The target is an alkyl transferase.

Target sequence: MSWIRERELSLVERLTANILKAGPMPKHVAFIMDGNRRYAQKTHVERQEGHSQGFEKLAETLRWCLNLGIHEVTVYAFSIENFKRSKEEVDGLMELARQKFSRLLTEQENLEKHGVCIRVLGDLTLLPEDLQQVIAKAVVSTRAHNKCFLNVCFAYTSRHEIANAVKEMAWGVEQGLIKSSDVSEVLLSECLYSSNSPNPDLLIRTSGEVRLSDFLLWQTSYSCLVFQSVLWPEYSFWNLCEAVLQYQLSHQSLQELPPSLHRYDHIFLT

Starting minibinder sequence: MEEKALEVAEKIRRKEKVSKEEWKVLAEYFSETGDTPNAAYAKLEAEAAEDGGDVPLQPVLSPSALRRIELRQKARRRRR

Predicted starting complex, target first:
């Protein structure tokens, strides 16, 4: 199964996509793809099968995003906290990742057709070295593509990301390379794994949980947050459309704020 | 060695040509400092590079790795 599903939208789906695209579209959407384990329980299959079907849904959802004109997607694929799961489940997830990144190397026509650049964000030193190598090959093989971006958060938590950024700034102060007064929101943002991407406009979490689970806490300060009850393997085109519509309604409300900030900028600059 | 790695990192930032040998310098630097993911990226870039060098299309090194290299170069210059 490729990383991007080549399924055509139905007539009704195409009409809906065209209607949504007439309004403001999020440029960068982030997903917390929750519910694979509950789906496996519900359907009486192994957890590994639930995770595999979750990947199939990701591939389908990426195609839907492309059809909607959404050109940057970030996904929470593996949290550092997931290492606390059973060795069997963790090893299964590592093997699934190994297989999917290795498959990228043999299916490059589809990625090239859509111009997809893959990035992997996280503390990759926590991964088996063979998986690090497979990831590096997949990332390098797509680095020339610039039509859209898929950011995969793997061995990631926001607190770990921020702590790493702080350690680097603290090291710089200790060495006399920067002063403590140089520490700023801008410098911290430059030290994050995600510094090459704009902040997400829309964050979607499935499976009914209303929390961020240590995902992009710094980057989502102004994101529209949408929490949906559907389990990730059951995610539909219509679920995505509903989330986009909520974004559009929120974006429209923000556009009605008074423009008095421009007057402040003029006064302070003169 | 570290000074050479910083020169290569600066070339990447400026989108200048980076040779196979220059990528190997970065790969060795990252290996020696325990940054195995960036060492893997630099090794693959070195294998893909033409002998005369290629202009990097996108940075494959993390912003944190590039910043760390910049900080270490400044510390070295201050000791002189």
């Amino acid at each position: 199964m490729s990383w991007i599903r080549e399924r055509e939208l139905s007539l009704v789906e195409r009409l809906t996509a065209n209607i949504l695209k007439a309004g403001p579209m999020p440029k960068h959407v982030a997903f917390i793809m929750d519910g694979n384990r509950r789906y496996a329980q519900k359907t009486h299959v192994e957890r590994q099968e639930g995770h595999s079907q979750g990947f199939e849904k990701l591939a389908e959802t990426l195609r839907w995003c492309l059809n909607l004109g959404i050109h940057e997607v970030t996904v929470y694929a593996f949290s550092i906290e997931n290492f606390k799961r059973s060795k069997e489940e963790v090893d299964g997830l590592m093997e699934l990742a190994r297989q999917k990144f290795s498959r990228l190397l043999t299916e490059q026509e589809n990625l090239e057709k859509h111009g997809v650049c893959i990035r992997v964000l996280g503390d990759l030193t926590l991964l088996p070295e063979d998986l690090q190598q497979v990831i590096a090959k997949a990332v390098v093989s797509t680095r020339a593509h610039n039509k859209c971006f898929l950011n995969v958060c793997f061995a990631y938590t926001s607190r770990h990301e921020i702590a790493n950024a702080v350690k680097e700034m603290a090291w710089g102060v200790e060495q006399g390379l920067i002063k403590s007064s140089d520490v700023s929101e801008v410098l911290l943002s430059e030290c994050l794994y995600s510094s090459n991407s704009p902040n997400p406009d829309l964050l979607i979490r499935t499976s009914g949980e209303v929390r961020l689970s240590d995902f992009l806490l710094w980057q989502t300060s102004y994101s529209c947050l949408v929490f949906q009850s559907v389990l990730w393997p059951e995610y539909s085109f219509w679920n995505l459309c509903e989330a986009v519509l909520q974004y559009q309604l929120s974006h429209q409300s923000l556009q009605e704020l008074p423009p008095s900030l421009h007057r402040y900028d003029h006064i302070f600059l003169t | 060695m570290e000074e050479k790695a910083l020169e290569v990192a600066e070339k990447i930032r400026r989108k200048e040509k980076v040779s196979k040998e220059e990528w190997k310098v970065l790969a060795e630097y990252f290996s020696e400092t325990g940054d195995t993911p960036n060492a893997a990226y630099a090794k693959l870039e070195a294998e893909a590079a033409e002998d005369g060098g290629d202009v990097p299309l996108q940075p494959v090194l993390s912003p944190s790795a590039l910043r760390r290299i910049e900080l270490r170069q400044k510390a070295r210059r201050r000791r002189r």

All structures and binding effects here come from computed models of the complex, not from measurements.

## Variant 1

Does L44F/E50T/Q73A make this binder stickier to the target?

Yes, it is predicted to be stickier and becomes the best design so far. On binder helix 3, F44 keeps leucine's contacts with target A136, K137 and V140 and also reaches Q133. Binder positions 50 and 73 make no lasting target contact, so the broader aromatic side chain is the likeliest contributor, though it is not tested alone.

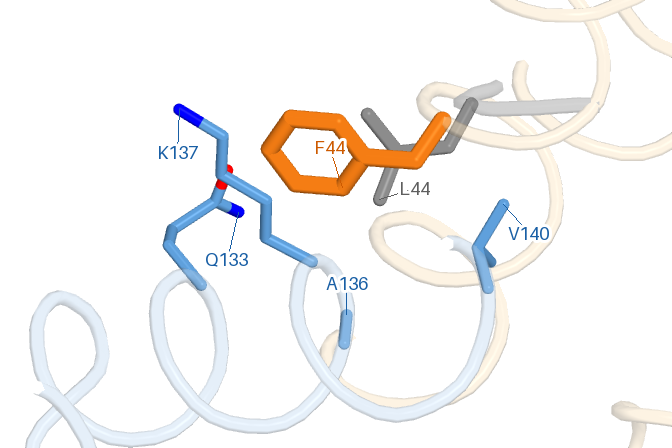
L44F beside target Q133, A136, K137 and V140, with the old side chain gray, the new one orange and target residues blue. Dashes in these pictures mark polar contacts in a single prediction; the text goes by what most predictions agree on, which may be fewer bonds.

## Variant 2

How would Y41L/F44L/Q58N change the interaction with the target?

It is predicted to weaken it, so the variant is dropped. Binder L41 keeps tyrosine's contacts with target A136 and V139, and binder loop residue N58 gains hydrogen bonds to the target backbone at R143 and H145. Returning to L44, however, gives up target Q133, a loss of packing that may outweigh those bonds.

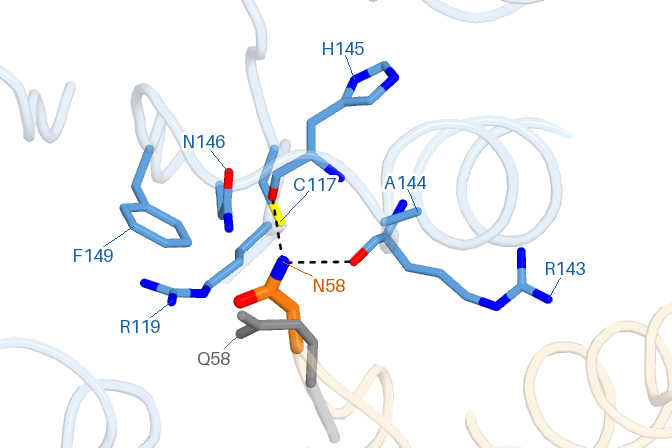
Q58N near target C117, R143, H145 and F149.

## Variant 3

How would binding shift if the binder took on P37I/R67P?

Predicted binding hardly shifts, and neither mutation is kept. On binder helix 3, I37 trades proline's contact with target T125 for a hydrogen bond from its own backbone to target Q132. On helix 4, P67 loses arginine's salt bridge to target E190. These effects may cancel, or each may be small.

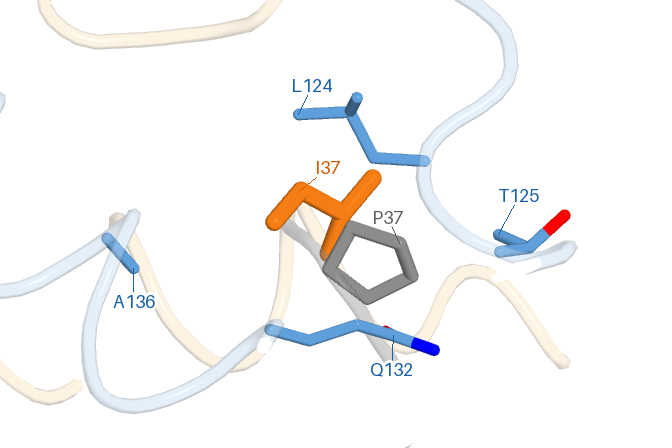
P37I beside target L124, T125 and Q132.

## Variant 4

Does T36E/Q58R make the binder stickier?

No, it is modelled as less sticky and is set aside. The binder loses the hydrogen bond from T36 to target Q132, and neighboring P37 loses its contact with that glutamine. Binder R58 reaches target F149 and hydrogen-bonds to the backbone of target R143, apparently without making up the difference.

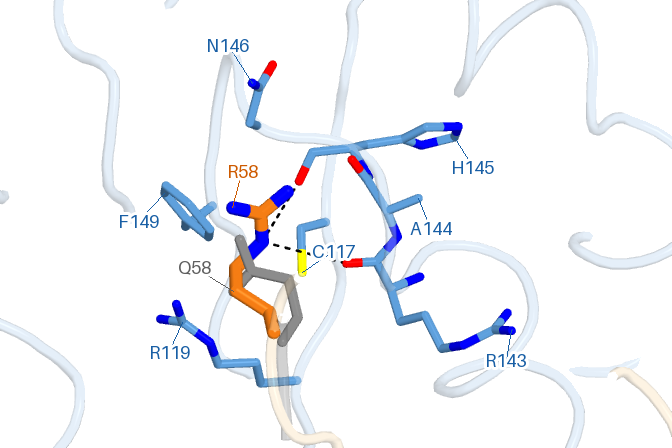
Q58R near target R143 and F149.

## Variant 5

How would Y41G/L71F change the interaction?

It is predicted to weaken it greatly, so both mutations are discarded. Glycine leaves binder position 41 with no side chain to cover target A136 and V139, and it tends to destabilize helices. Binder F71 spreads beyond leucine's partner, target L177, to residues including M169, W171 and I178, but the binder shifts on the target. Either mutation could be responsible.

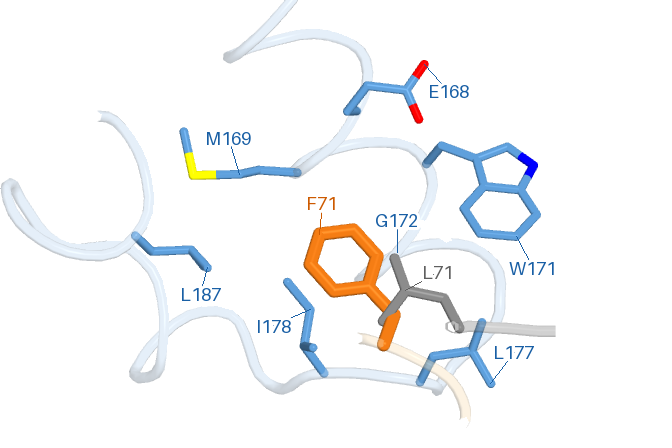
L71F among target M169, W171, L177 and I178.

## Variant 6

How would binding shift with K15R/Y41K/R76K?

It is expected to stay about level, so the best design so far is unchanged. Binder positions 15 and 76 have no consistent target partner. Binder K41 loses tyrosine's contact with target V139 but still lies against A136, suggesting that lysine's hydrocarbon stem can stand in for the ring.

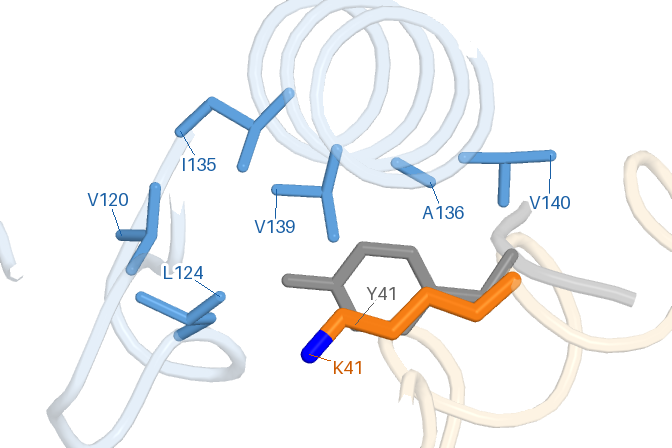
Y41K near target A136, V139 and V140.

## Variant 7

Is the binder stickier with A40S/F44V/L71I?

No, it is predicted to be less sticky, and the variant is dropped. Binder S40 rests against target Q133 and binder I71 adds target W171, while binder V44 and R68 lose those same partners, respectively. Valine is short and less suited to helices, making it a plausible cause, though the three effects cannot be separated.

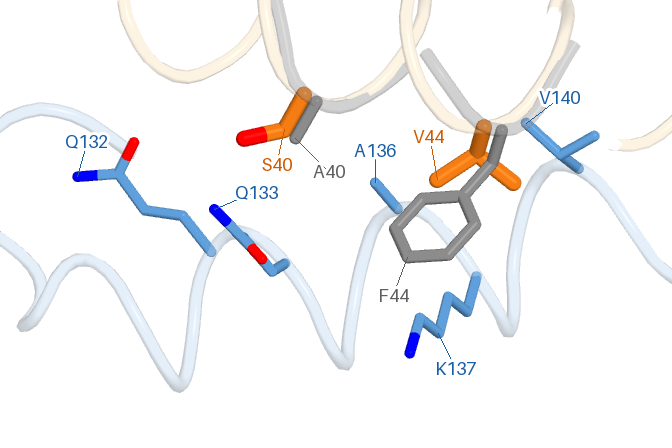
F44V and A40S beside target Q133, A136, K137 and V140.

## Variant 8

What would F44W/E45F/P63K do to the interaction?

The modelled interaction is much weaker, and nothing is carried forward. Binder W44 adds hydrogen bonds to target Q133, but binder F45 cannot form glutamate's salt bridge with target R143. On binder helix 4, K63 loses proline's contact with target Y193. The lost charge pair and packing may both matter, and tryptophan's own effect remains unknown.

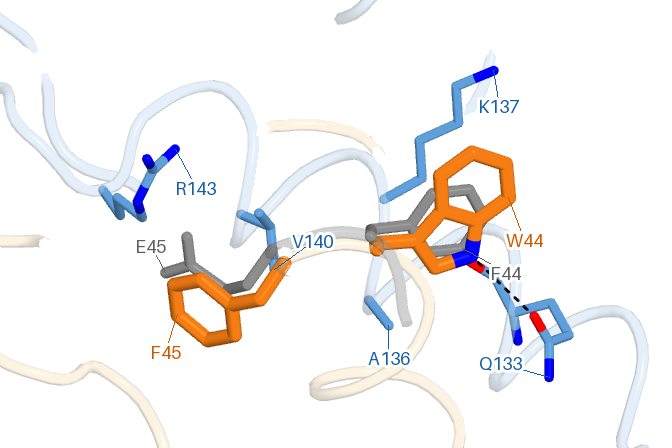
F44W and E45F beside target Q133, V140 and R143.

## Variant 9

How would binding shift if the binder took on A40R/R78Y?

Predicted binding falls sharply, so the variant is discarded. Binder A40 only grazes the target, whereas R40 forms a salt bridge with target E129 and a hydrogen bond with Q132. Yet binder T36 and P37 lose target Q132, and F44 loses target Q133, as though arginine crowds out its neighbors. Binder Y78 also forfeits hydrogen bonds to the target backbone at G176 and L177.

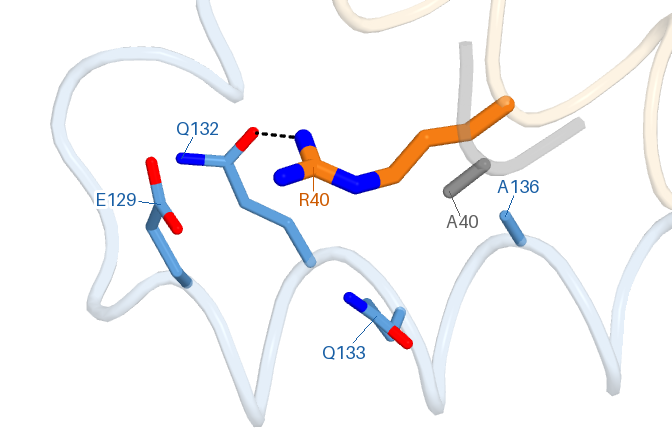
A40R beside target E129, Q132 and Q133.

## Variant 10

Does A40K/G53D make the binder stickier?

No, it is computed to be far less sticky and is not kept. Binder K40 pairs with target E129, while loop position 53 has no lasting target contact before or after. Helix 4 gains some contacts and loses others, which does not clearly explain so large a drop. With variant 9, this hints that long, positive side chains suit position 40 poorly.

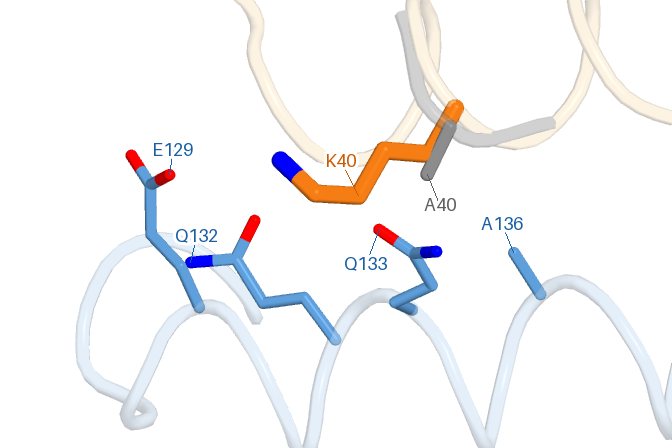
A40K beside target E129, Q132 and Q133.

## Variant 11

How would T36L/P37S change the interaction?

It is expected to weaken it considerably, so the best design so far stands. Binder L36 lacks a hydroxyl and loses threonine's hydrogen bond to target Q132. Binder S37 bonds to that glutamine through its own backbone but gives up proline's packing against target L124, T125 and Q132. Together, these losses probably loosen this part of helix 3.

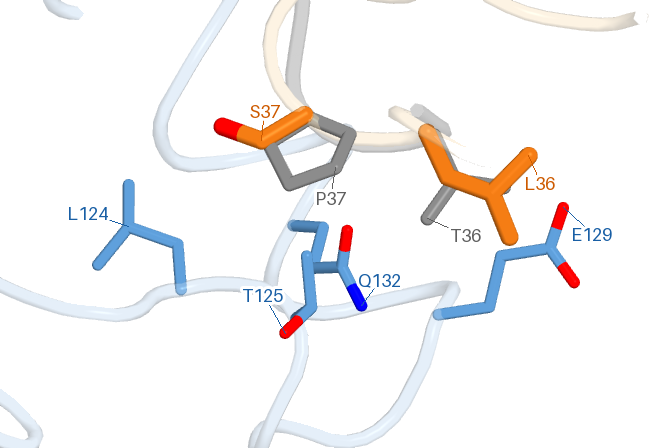
P37S and T36L near target L124, T125, E129 and Q132.

## Variant 12

Which way would binding move with E45D/V60I?

It is predicted to weaken, and both mutations are dropped. Binder D45 retains the salt bridge to target R143, but the shorter side chain no longer packs against that arginine. Binder loop residue I60 also loses valine's contact there. This suggests that close packing around target R143 matters alongside charge.

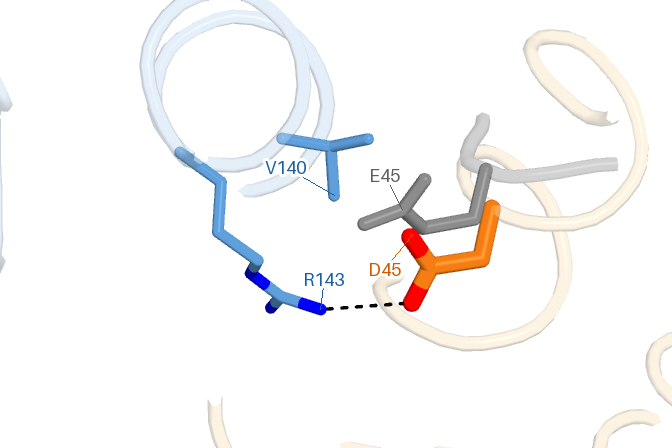
E45D beside target V140 and R143.

## Variant 13

Does Y41L/Q58N make the binder stickier?

Yes, it is predicted to be stickier and becomes the best design so far. Binder L41 preserves the nonpolar contacts with target A136 and V139. Where binder Q58 simply rests on target R143, the shorter N58 also touches C117 and hydrogen-bonds to the target backbone at R143 and H145, a plausible source of the gain.

Variant 2 differs from this one only in having leucine at binder position 44, so the comparison isolates a predicted benefit of F44.

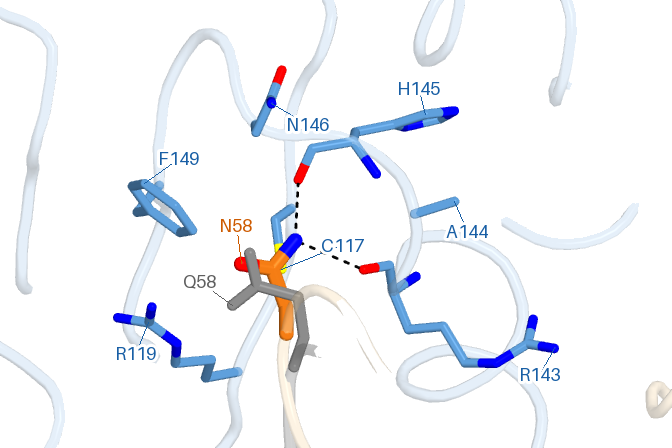
Q58N near target C117, R143, H145 and F149.

## Variant 14

How would L57I/L71Q change the interaction?

It is predicted to strengthen it, and both mutations join the best design so far. Binder I57, like leucine, only brushes the target. Binder Q71 keeps target L177 and adds W171, perhaps because glutamine can pack with its stem while leaving its polar tip in water. Binder R67 switches its salt bridge from target E190 to E168, replacing binder R68 there. Neither mutation can be credited alone.

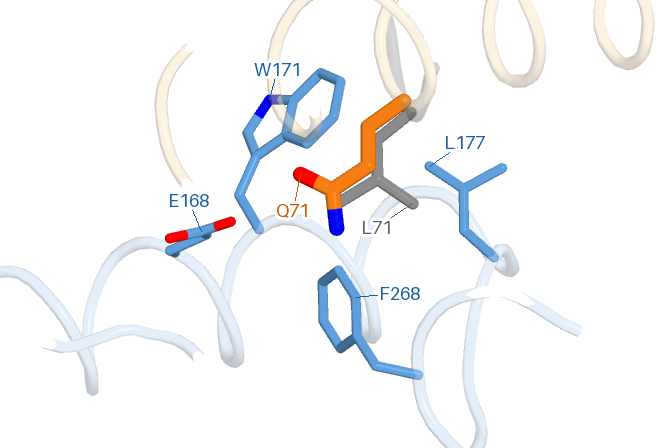
L71Q near target E168, W171 and L177.

## Variant 15

How would binding shift if the binder took on E45D/R67Y/K74M?

Modelled binding becomes much weaker, and the variant is set aside. Binder D45 again keeps its salt bridge with target R143 but loses the packing. Binder Y67 gives up the salt bridge to target E168 and a hydrogen bond to the backbone of E190, while binder M74 loses target L177. The whole binder shifts, possibly because both contacting helices loosen at once.

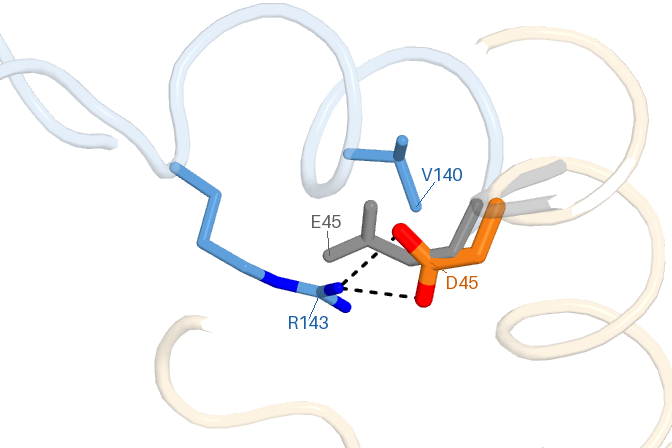
E45D beside target V140 and R143.

## What the target wants

The best design overall is variant 14, which carries Y41L/L44F/E50T/L57I/Q58N/L71Q/Q73A and is predicted to bind far better than the starting design.

Final sequence: MEEKALEVAEKIRRKEKVSKEEWKVLAEYFSETGDTPNAALAKFEAEAATDGGDVPINPVLSPSALRRIEQRAKARRRRR

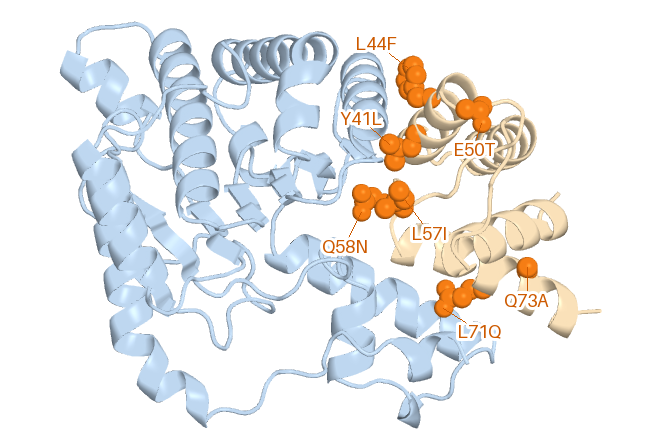
The final complex, with the target pale blue, the binder pale orange and side chains that differ from the start as orange spheres.

On binder helix 3, the predictions favor phenylalanine over leucine at position 44, lying across target Q133, A136, K137 and V140. Other preferences are less certain because the mutations come in groups. They point to threonine at 36 to hydrogen-bond with target Q132, nonpolar packing at 37 against target L124, a small residue at 40, enough hydrocarbon at 41 to cover target A136, and glutamate at 45 to both pair with and lie against target R143.

In the binder loop, they favor asparagine at 58 for bonding to the target backbone, and valine at 60 for packing. On helix 4, they favor arginine at 67 near target E168, although an earlier variant tolerates its loss, and glutamine at 71 against target W171 and L177, with binder K74 and R78 meeting target L177 and G176.

The predictions argue against long, positive side chains at binder position 40, glycine at 41 combined with phenylalanine at 71, shortening or neutralizing the glutamate at 45, and adding new contacts at the expense of those around target Q132 and R143.